# Fitting a nanobody to a mixed charged and nonpolar surface

A site that interleaves charged groups with nonpolar side chains poses a chemical problem: a binder must displace water from the greasy parts without stranding a charge beside them. Here that site lay on the tRNA-binding domain of the phenylalanine--tRNA ligase beta subunit from Lactobacillus johnsonii, and the binder was a 120-residue nanobody. Nothing here rests on binding measurements; every structure and outcome was predicted.

Target sequence: AEGLKKIVVGHILECEDIEGTHLHKCQVDVGEEEPIQIVCGAPNVAAGEDVIVALHGARIAGNEKIKRGKIRGIKSNGMICGLQEIGFEDKVVPAKYADGIFVFPKDADVKPGEEVY

Starting nanobody: EVQLVESGGGLVQPGGSLTLSCAASGSISSIDLMAWYRQAPGKKRELVAEINSGGSTKYMDSVKGRFTISRDNAKNSVYLQMNSLRAEDTAVYYCAAIVKRGVGHITEHWGQGTLVTVSS

Predicted structure:
Amino acid sequence: AEGLKKIVVGHILECEDIEGTHLHKCQVDVGEEEPIQIVCGAPNVAAGEDVIVALHGARIAGNEKIKRGKIRGIKSNGMICGLQEIGFEDKVVPAKYADGIFVFPKDADVKPGEEVY
Amino acid sequence: EVQLVESGGGLVQPGGSLTLSCAASGSISSIDLMAWYRQAPGKKRELVAEINSGGSTKYMDSVKGRFTISRDNAKNSVYLQMNSLRAEDTAVYYCAAIVKRGVGHITEHWGQGTLVTVSS
């Protein structure tokens, strides 16, 4: 299935501030030859985290397709997801993830590029 | 989908004033940043002014003291008050917004542009 196959584990290699904003430019290992660049506005994004990535062409909750884009002239080739974006209702999302992206626990046995579903 | 619509452009004499408006509509949780860009014929698009969600502003040097950006978060709108206009301010002005559509879903959107001509 086209859109669902593109929601994968990513490992954030670099995460740097975008001047004048609270956005971050992230280099994310998604199991491909080169990392992909993703612009993220979540307050809890940081280098070293294992996260859920919707690649270009992925479909997230609400059947919305993720597209390549630019933010402040900076290319963004995917999206780093919170639990709501992969289909969890607000009322069942733990409070620590309610206002940010989902970060896998450090002891989770996940690898970049692994399908989340 | 998010749409941005600009208005307020027109012909004005040097030294005159105009107010540009931009309203965002669609599926929006919040707007992280709103900005005005301009593009004169044959030139690259350049940032004129921006305002973040907390009200902090940034201006290009040549418009400081003459232009004021403001926003109305309840209406998802941004405004550019342009005073003491000069011929060099002639350009198509574009509204841009960085929009939070979900906890991790952030996108950038642009309007179609509104023409400002400063001429005797």

Numbering runs sequentially along each chain and follows no antibody scheme. Every swap was made in the binder, and each mutant was built on the running best and compared with it.

## CDR3 and the contacts around target Arg72

The first mutant combined E50D, G104L and H105Y. In CDR2, Glu50 had formed a salt bridge with target Arg72. In CDR3, Gly104 and His105 had hydrogen-bonded through their backbones to target Glu85, with the histidine resting against target Glu64 and Met79. The prediction placed this mutant above the starting design, and it became the running best.

Asp50 kept the salt bridge, and binder Tyr37 gained a hydrogen bond to the same arginine. Leu104 kept the backbone bond and nestled among target Ala42, Glu85, Gly100 and Ile101. Tyr105 covered target Glu64, Ile66 and Met79 and bonded to the backbone of Lys67. Extra buried surface probably helped, though no single swap could be credited.

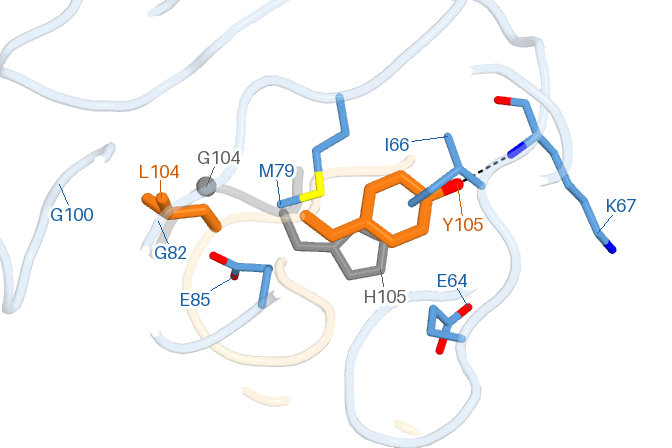
H105Y and G104L near target Glu64, Ile66, Met79 and Glu85, with old side chains in gray, new ones in orange and target residues in blue. In every panel, a dashed line is a polar contact in that particular model; some don't hold up in repeat predictions, and the text doesn't count them.

D50L put leucine in place of the aspartate paired with target Arg72. The computed call was that binding went sharply down. Leu50 only grazed target Gly20 and Arg72. Glutamate and aspartate had each offered the arginine a countercharge, and losing it was the likely cost.

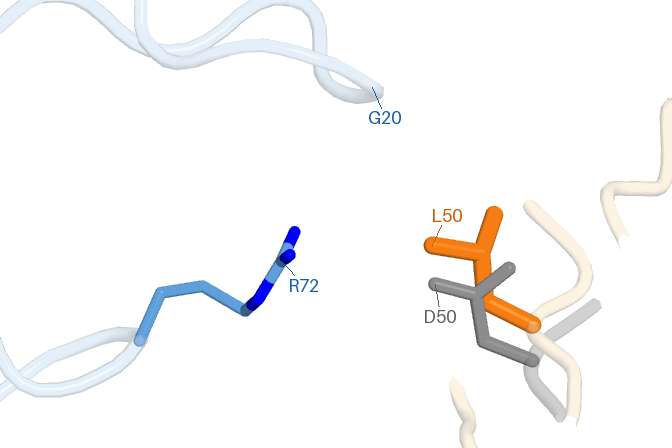
D50L beside target Gly20 and Arg72.

I106A shortened a CDR3 isoleucine that lay against target Leu23 and Ile71. In the model, this seemed to hurt binding badly. Alanine lost the leucine contact and scarcely reached the isoleucine, suggesting that this nonpolar patch needed more than a methyl group to cover it.

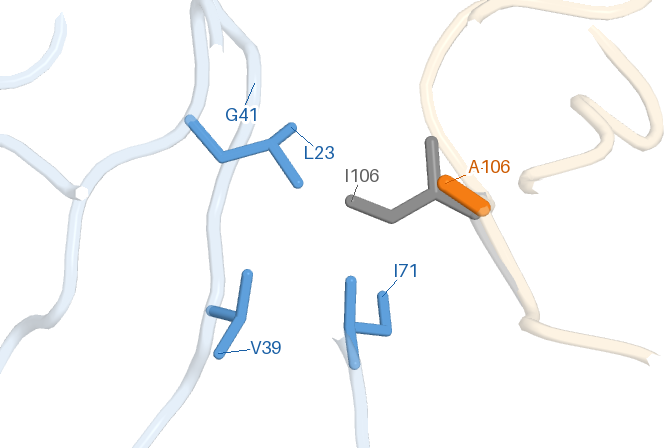
I106A with target Leu23, Val39 and Ile71.

A35V, I98E and Y105R came together. Ala35 in CDR1 had just brushed target Arg72, Ile98 in CDR3 had touched target Ile71, and Tyr105 had covered the patch around target Met79. For predicted binding, the combination was very harmful. No reliable pose emerged, so no contacts could explain it, although placing charges on partly nonpolar surfaces was a plausible cause.

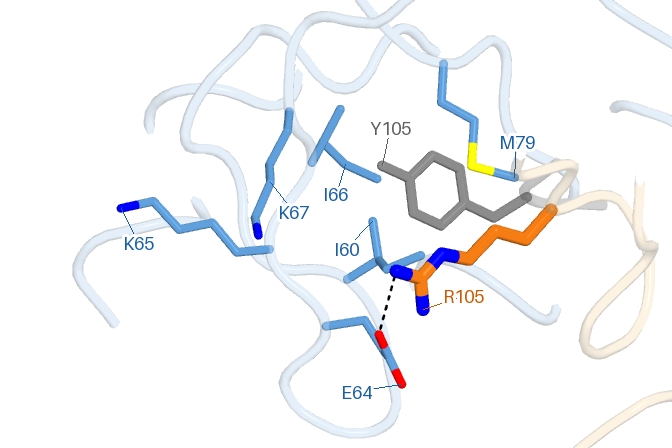
Y105R near target Glu64, Ile66, Lys67 and Met79.

The next mutant carried D32N, Y105W and E108H. Besides replacing the tyrosine over target Met79, it changed CDR1 Asp32, which had hydrogen-bonded to target His22, and CDR3 Glu108, which had touched target Ile71 and bonded to the backbone of Arg72. It was expected to bind far more weakly than the running best. The complex could not be modelled with confidence, leaving the lost acids and the bulkier ring as unresolved suspects.

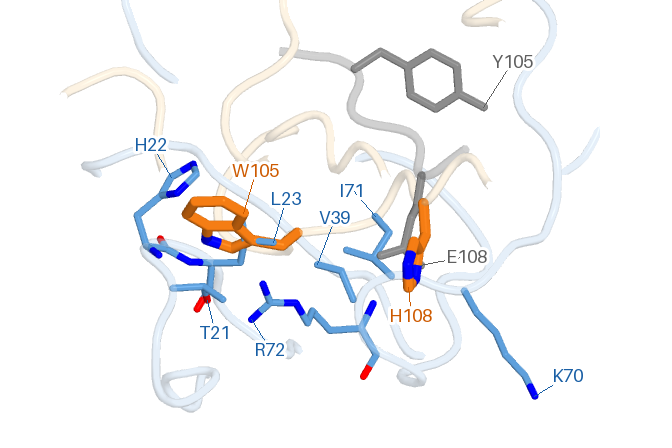
Y105W and E108H, laid onto the earlier design's pose, with target His22, Leu23, Ile71 and Arg72.

D50N, V103G and Y105K replaced the aspartate paired with target Arg72, a CDR3 valine touching target Gln84, and the tyrosine over target Met79. The calculation put this mutant far below the running best. Its placement on the target was also uncertain. Neutralizing Asp50 may have contributed, as D50L suggested, but the effects could not be separated.

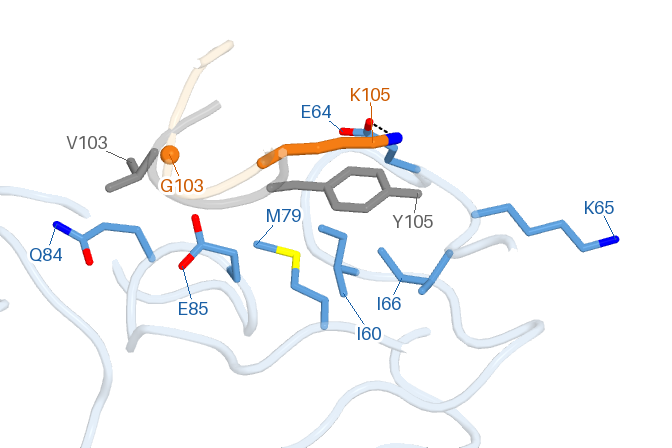
Y105K and V103G near target Glu64, Met79, Gln84 and Glu85.

## The CDR3 tip against target Glu85 and Met79

L104S exchanged the leucine among target Ala42, Glu85, Gly100 and Ile101 for a small polar residue. The call was that predicted binding went down. Ser104 hydrogen-bonded to the backbones of target Gly41 and Ile80, while binder Val103 lost contact with target Gln84 and binder Tyr105 with target Glu64. The new bonds apparently did not repay the lost packing, perhaps because polar groups must give up water to form them.

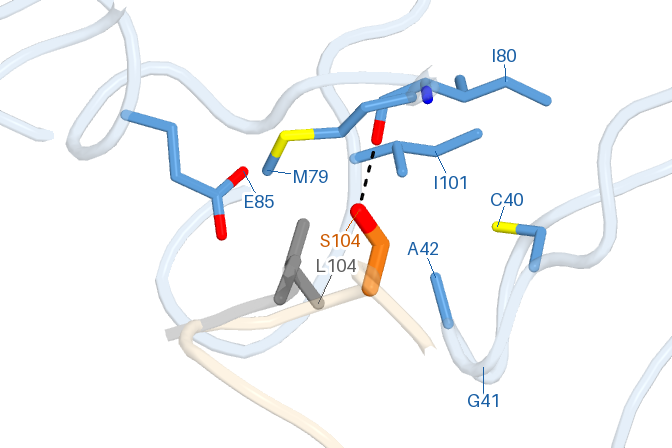
L104S with target Gly41, Ala42, Ile80 and Glu85.

L104S then appeared alongside L33V and Y105I. Leu33 in CDR1 had only skimmed target Arg72, whereas Leu104 and Tyr105 had sat against the surfaces around target Glu85 and Met79. This set seemed to damage modelled binding severely. Val33 stayed marginal, Ser104 bonded to target Ile80 and Glu85, and Ile105 touched target Met79 and Glu85 without the tyrosine's reach to Glu64, Ile66 and Lys67. Losing the ring may have compounded the loss of the leucine.

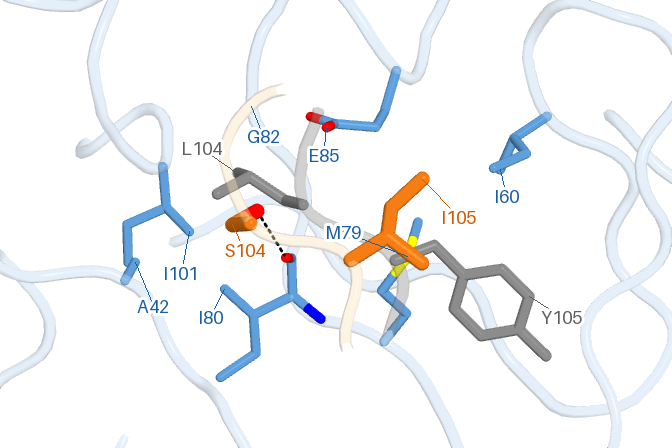
L104S and Y105I near target Ala42, Met79, Ile80 and Glu85.

Y105V changed only the tyrosine spanning target Glu64, Ile66, Lys67 and Met79. For computed binding, it was highly detrimental. Valine still met target Glu64 and Met79 but lost Ile66 and the backbone bond to Lys67, and binder Tyr37 let go of target Arg72. A short branched side chain presumably could not replace a long ring tipped with a hydroxyl.

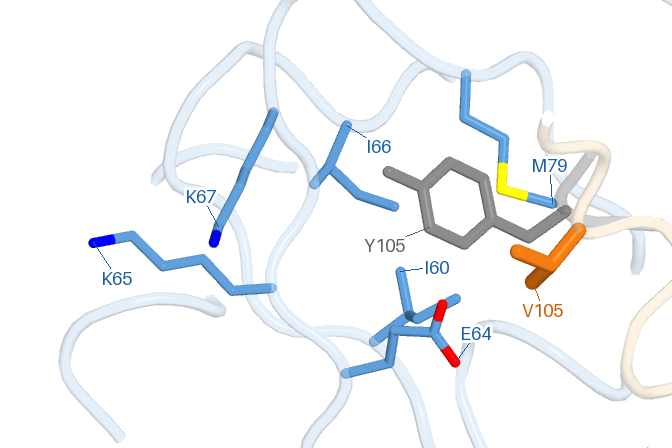
Y105V with target Glu64, Ile66, Lys67 and Met79.

## CDR1 and CDR3 across the site

L33Y placed a tyrosine where leucine had made glancing contact with target Arg72. This mutant was predicted to bind more strongly than the running best, and it took that role. Tyr33 lay against target Thr21 and His22 and hydrogen-bonded to both the backbone and side chain of the histidine. Binder Ile98 gained contact with target Arg72, while binder Tyr37 lost its bond there. The tyrosine probably helped by engaging a loop that leucine had not reached.

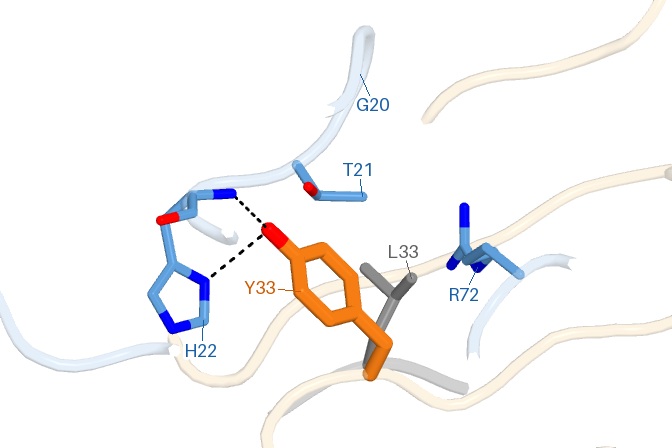
L33Y beside target Thr21, His22 and Arg72.

With Tyr33 carried forward, L104T replaced the leucine lodged by target Ala42, Glu85, Gly100 and Ile101. Modelling ranked it far below the running best. Threonine hydrogen-bonded to target Gly82 and Glu85 and still touched Gly100 and Ile101, but no longer reached Ala42. Binder Tyr33 also lost its bonds to target His22. As with serine, added polar contacts seemed a poor trade for leucine's nonpolar bulk.

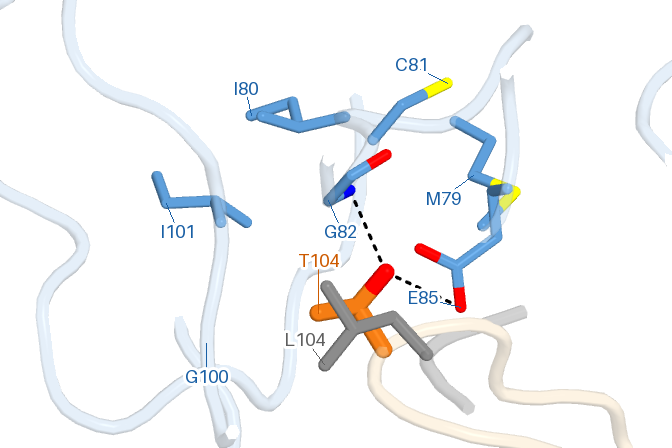
L104T with target Gly82, Glu85, Gly100 and Ile101.

Y33L, L104T and Y105L together removed the tyrosine at target His22, the leucine by target Ala42 and the tyrosine over target Met79. The predicted verdict was that binding fell steeply. Leu33 rested on target Arg72, Thr104 again bonded to target Glu85, and Leu105 touched only target Glu64 and Met79. Binder Lys58 also came close to the like charge of target Arg72. Several losses probably contributed, including the threonine swap that had been costly alone.

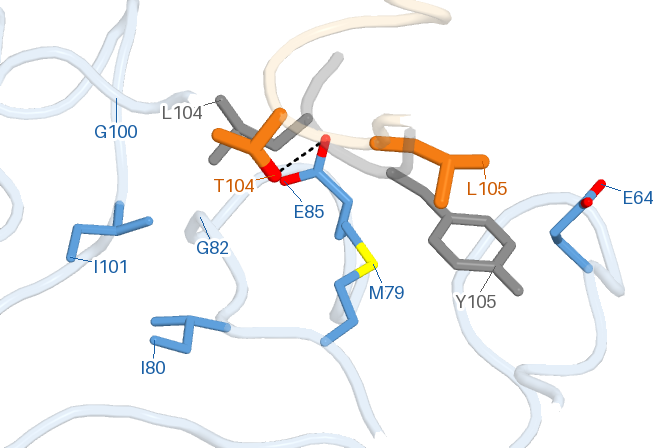
L104T and Y105L near target Glu64, Met79, Glu85 and Ile101.

## Target Arg72 and the acidic side chains

I98E and V103N altered the isoleucine against target Ile71 and Arg72 and the valine against target Gln84. The pair appeared to hurt predicted binding. Glu98 nevertheless formed a salt bridge with target Arg72, and Asn103 hydrogen-bonded to target Gln84 and Glu85. Meanwhile, binder Tyr33 gained contact with the arginine and lost its bonds to target His22. That shift, or the cost of dehydrating the new polar groups, may have outweighed the gains.

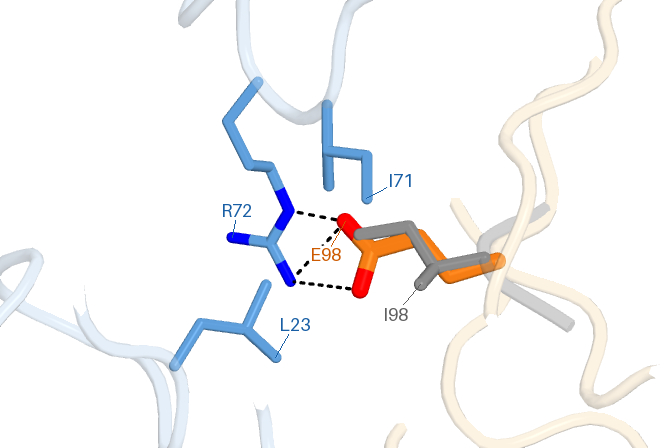
I98E beside target Leu23, Ile71 and Arg72.

Y33D and R101W replaced the tyrosine on target Thr21 and His22 and a CDR3 arginine salt-bridged to target Glu64. For modelled binding, the result was very damaging. Asp33 paired with target Arg72, and Trp101 leaned on target Glu64 without balancing its charge. The new salt bridge apparently could not make up for the one removed and the abandoned loop contacts.

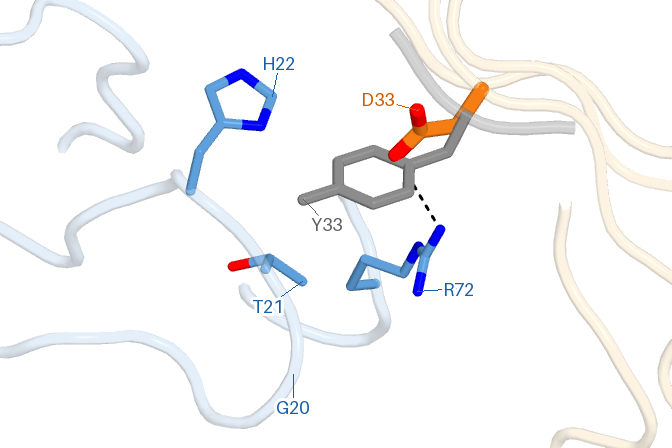
Y33D with target Thr21, His22 and Arg72.

G102T and V103K changed neighbours in CDR3: a glycine with no lasting target contact and the valine against target Gln84. Stronger binding was predicted, and this mutant became the running best. Thr102 touched and hydrogen-bonded to target Glu85, while Lys103 formed salt bridges with target Asp90 and Asp99. Binder Asp32 also took over from Tyr33 in bonding to the side chain of target His22. Engaging the acids while preserving the nearby packing was the likely benefit, though neither swap was tested alone.

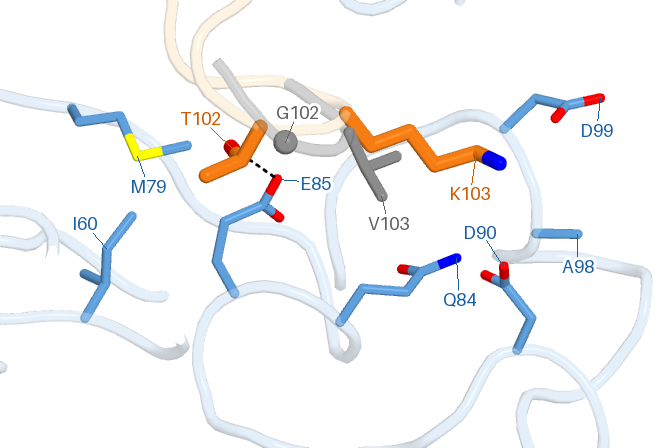
V103K and G102T near target Gln84, Glu85, Asp90 and Asp99.

## The target His22 loop and the nonpolar contacts

On that background, Y33L, L104S and I106V shrank the residues touching target His22, target Ala42 and the target Leu23 and Ile71 patch, respectively. The computation placed the mutant below the running best. Leu33 left the histidine loop, Ser104 again bonded to the backbones of target Gly41 and Ile80, and binder Lys103 lost its bridge to target Asp90. Val106 retained the isoleucine's partners, so the other swaps were the likelier causes.

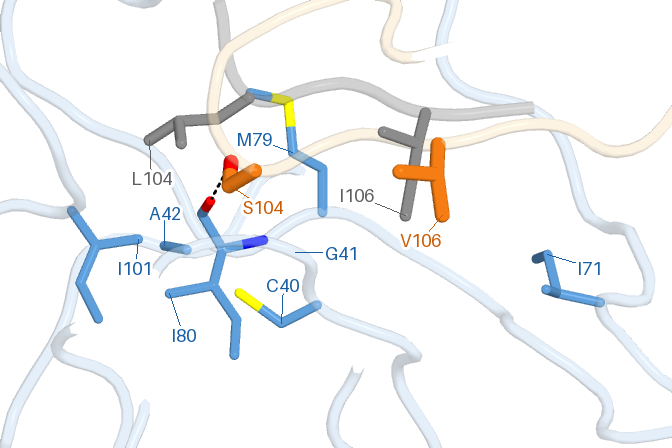
L104S and I106V with target Gly41, Ala42, Ile71 and Ile80.

Y33L alone restored the original leucine in place of the tyrosine on target Thr21 and His22. The modelled call was that binding went down. Leu33 hardly reached target Arg72, and binder Asp32 and Ile98 lost their packing against target His22 and Arg72, respectively, although binder Tyr37 regained its bond to the arginine. This reversal supported the inference that the tyrosine's hold on the loop mattered.

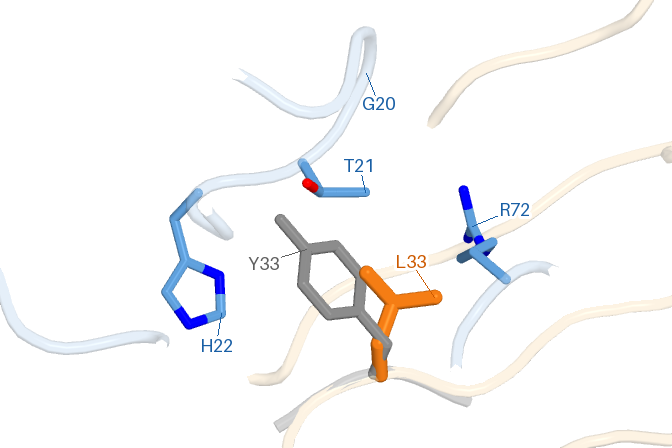
Y33L beside target Gly20, Thr21, His22 and Arg72.

Y33E, L104V and Y105G replaced the tyrosine at target His22, the leucine by target Ala42 and the tyrosine over target Met79. Together they seemed to hurt predicted binding greatly. There was no trustworthy pose to interpret, though stripping bulk from all these positions probably removed much of the packing.

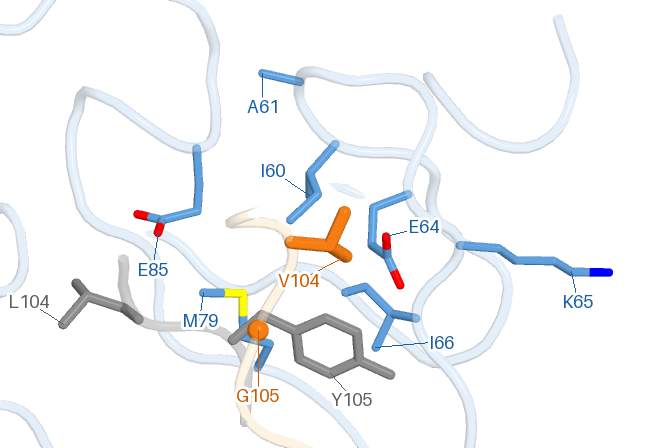
L104V and Y105G, laid onto the earlier design's pose, with target Glu64, Ile66, Met79 and Glu85.

## The whole interface

The best design overall carried L33Y, E50D, G102T, V103K, G104L and H105Y. It was predicted to bind far better than the starting nanobody, and its interface was modelled with confidence.

Final nanobody: EVQLVESGGGLVQPGGSLTLSCAASGSISSIDYMAWYRQAPGKKRELVADINSGGSTKYMDSVKGRFTISRDNAKNSVYLQMNSLRAEDTAVYYCAAIVKRTKLYITEHWGQGTLVTVSS

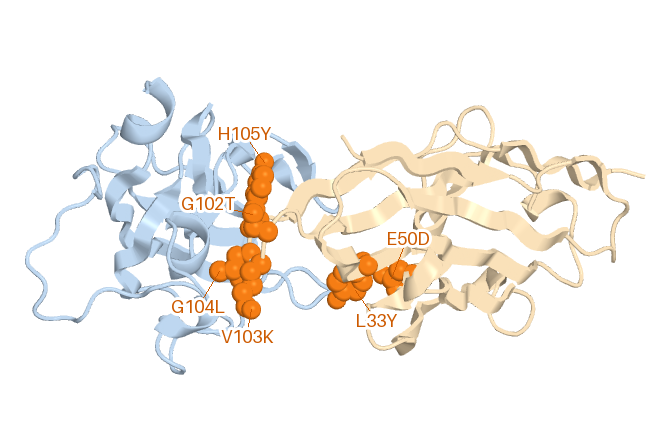
The final complex, with the target in pale blue, the binder in pale orange and side chains that differ from the start as orange spheres.

The predictions favored a binder anchored by CDR3 packing: leucine at 104 against target Ala42 and Ile101, tyrosine at 105 reaching across target Met79 and Ile66 to the Lys67 backbone, and a branched nonpolar residue at 106 on target Leu23 and Ile71. They also favored an acid at binder position 50 for target Arg72 and tyrosine at 33 for the target His22 loop. Single swaps supported each of these choices. Threonine at 102 and lysine at 103, facing target Glu85, Asp90 and Asp99, were favored as a pair.

The predictions disfavored removing the charge at 50, cutting 106 back to alanine, replacing either tyrosine with an aliphatic residue, and putting a small polar side chain at 104. On this surface, they tended to reward new hydrogen bonds and salt bridges when the existing anchors stayed in place.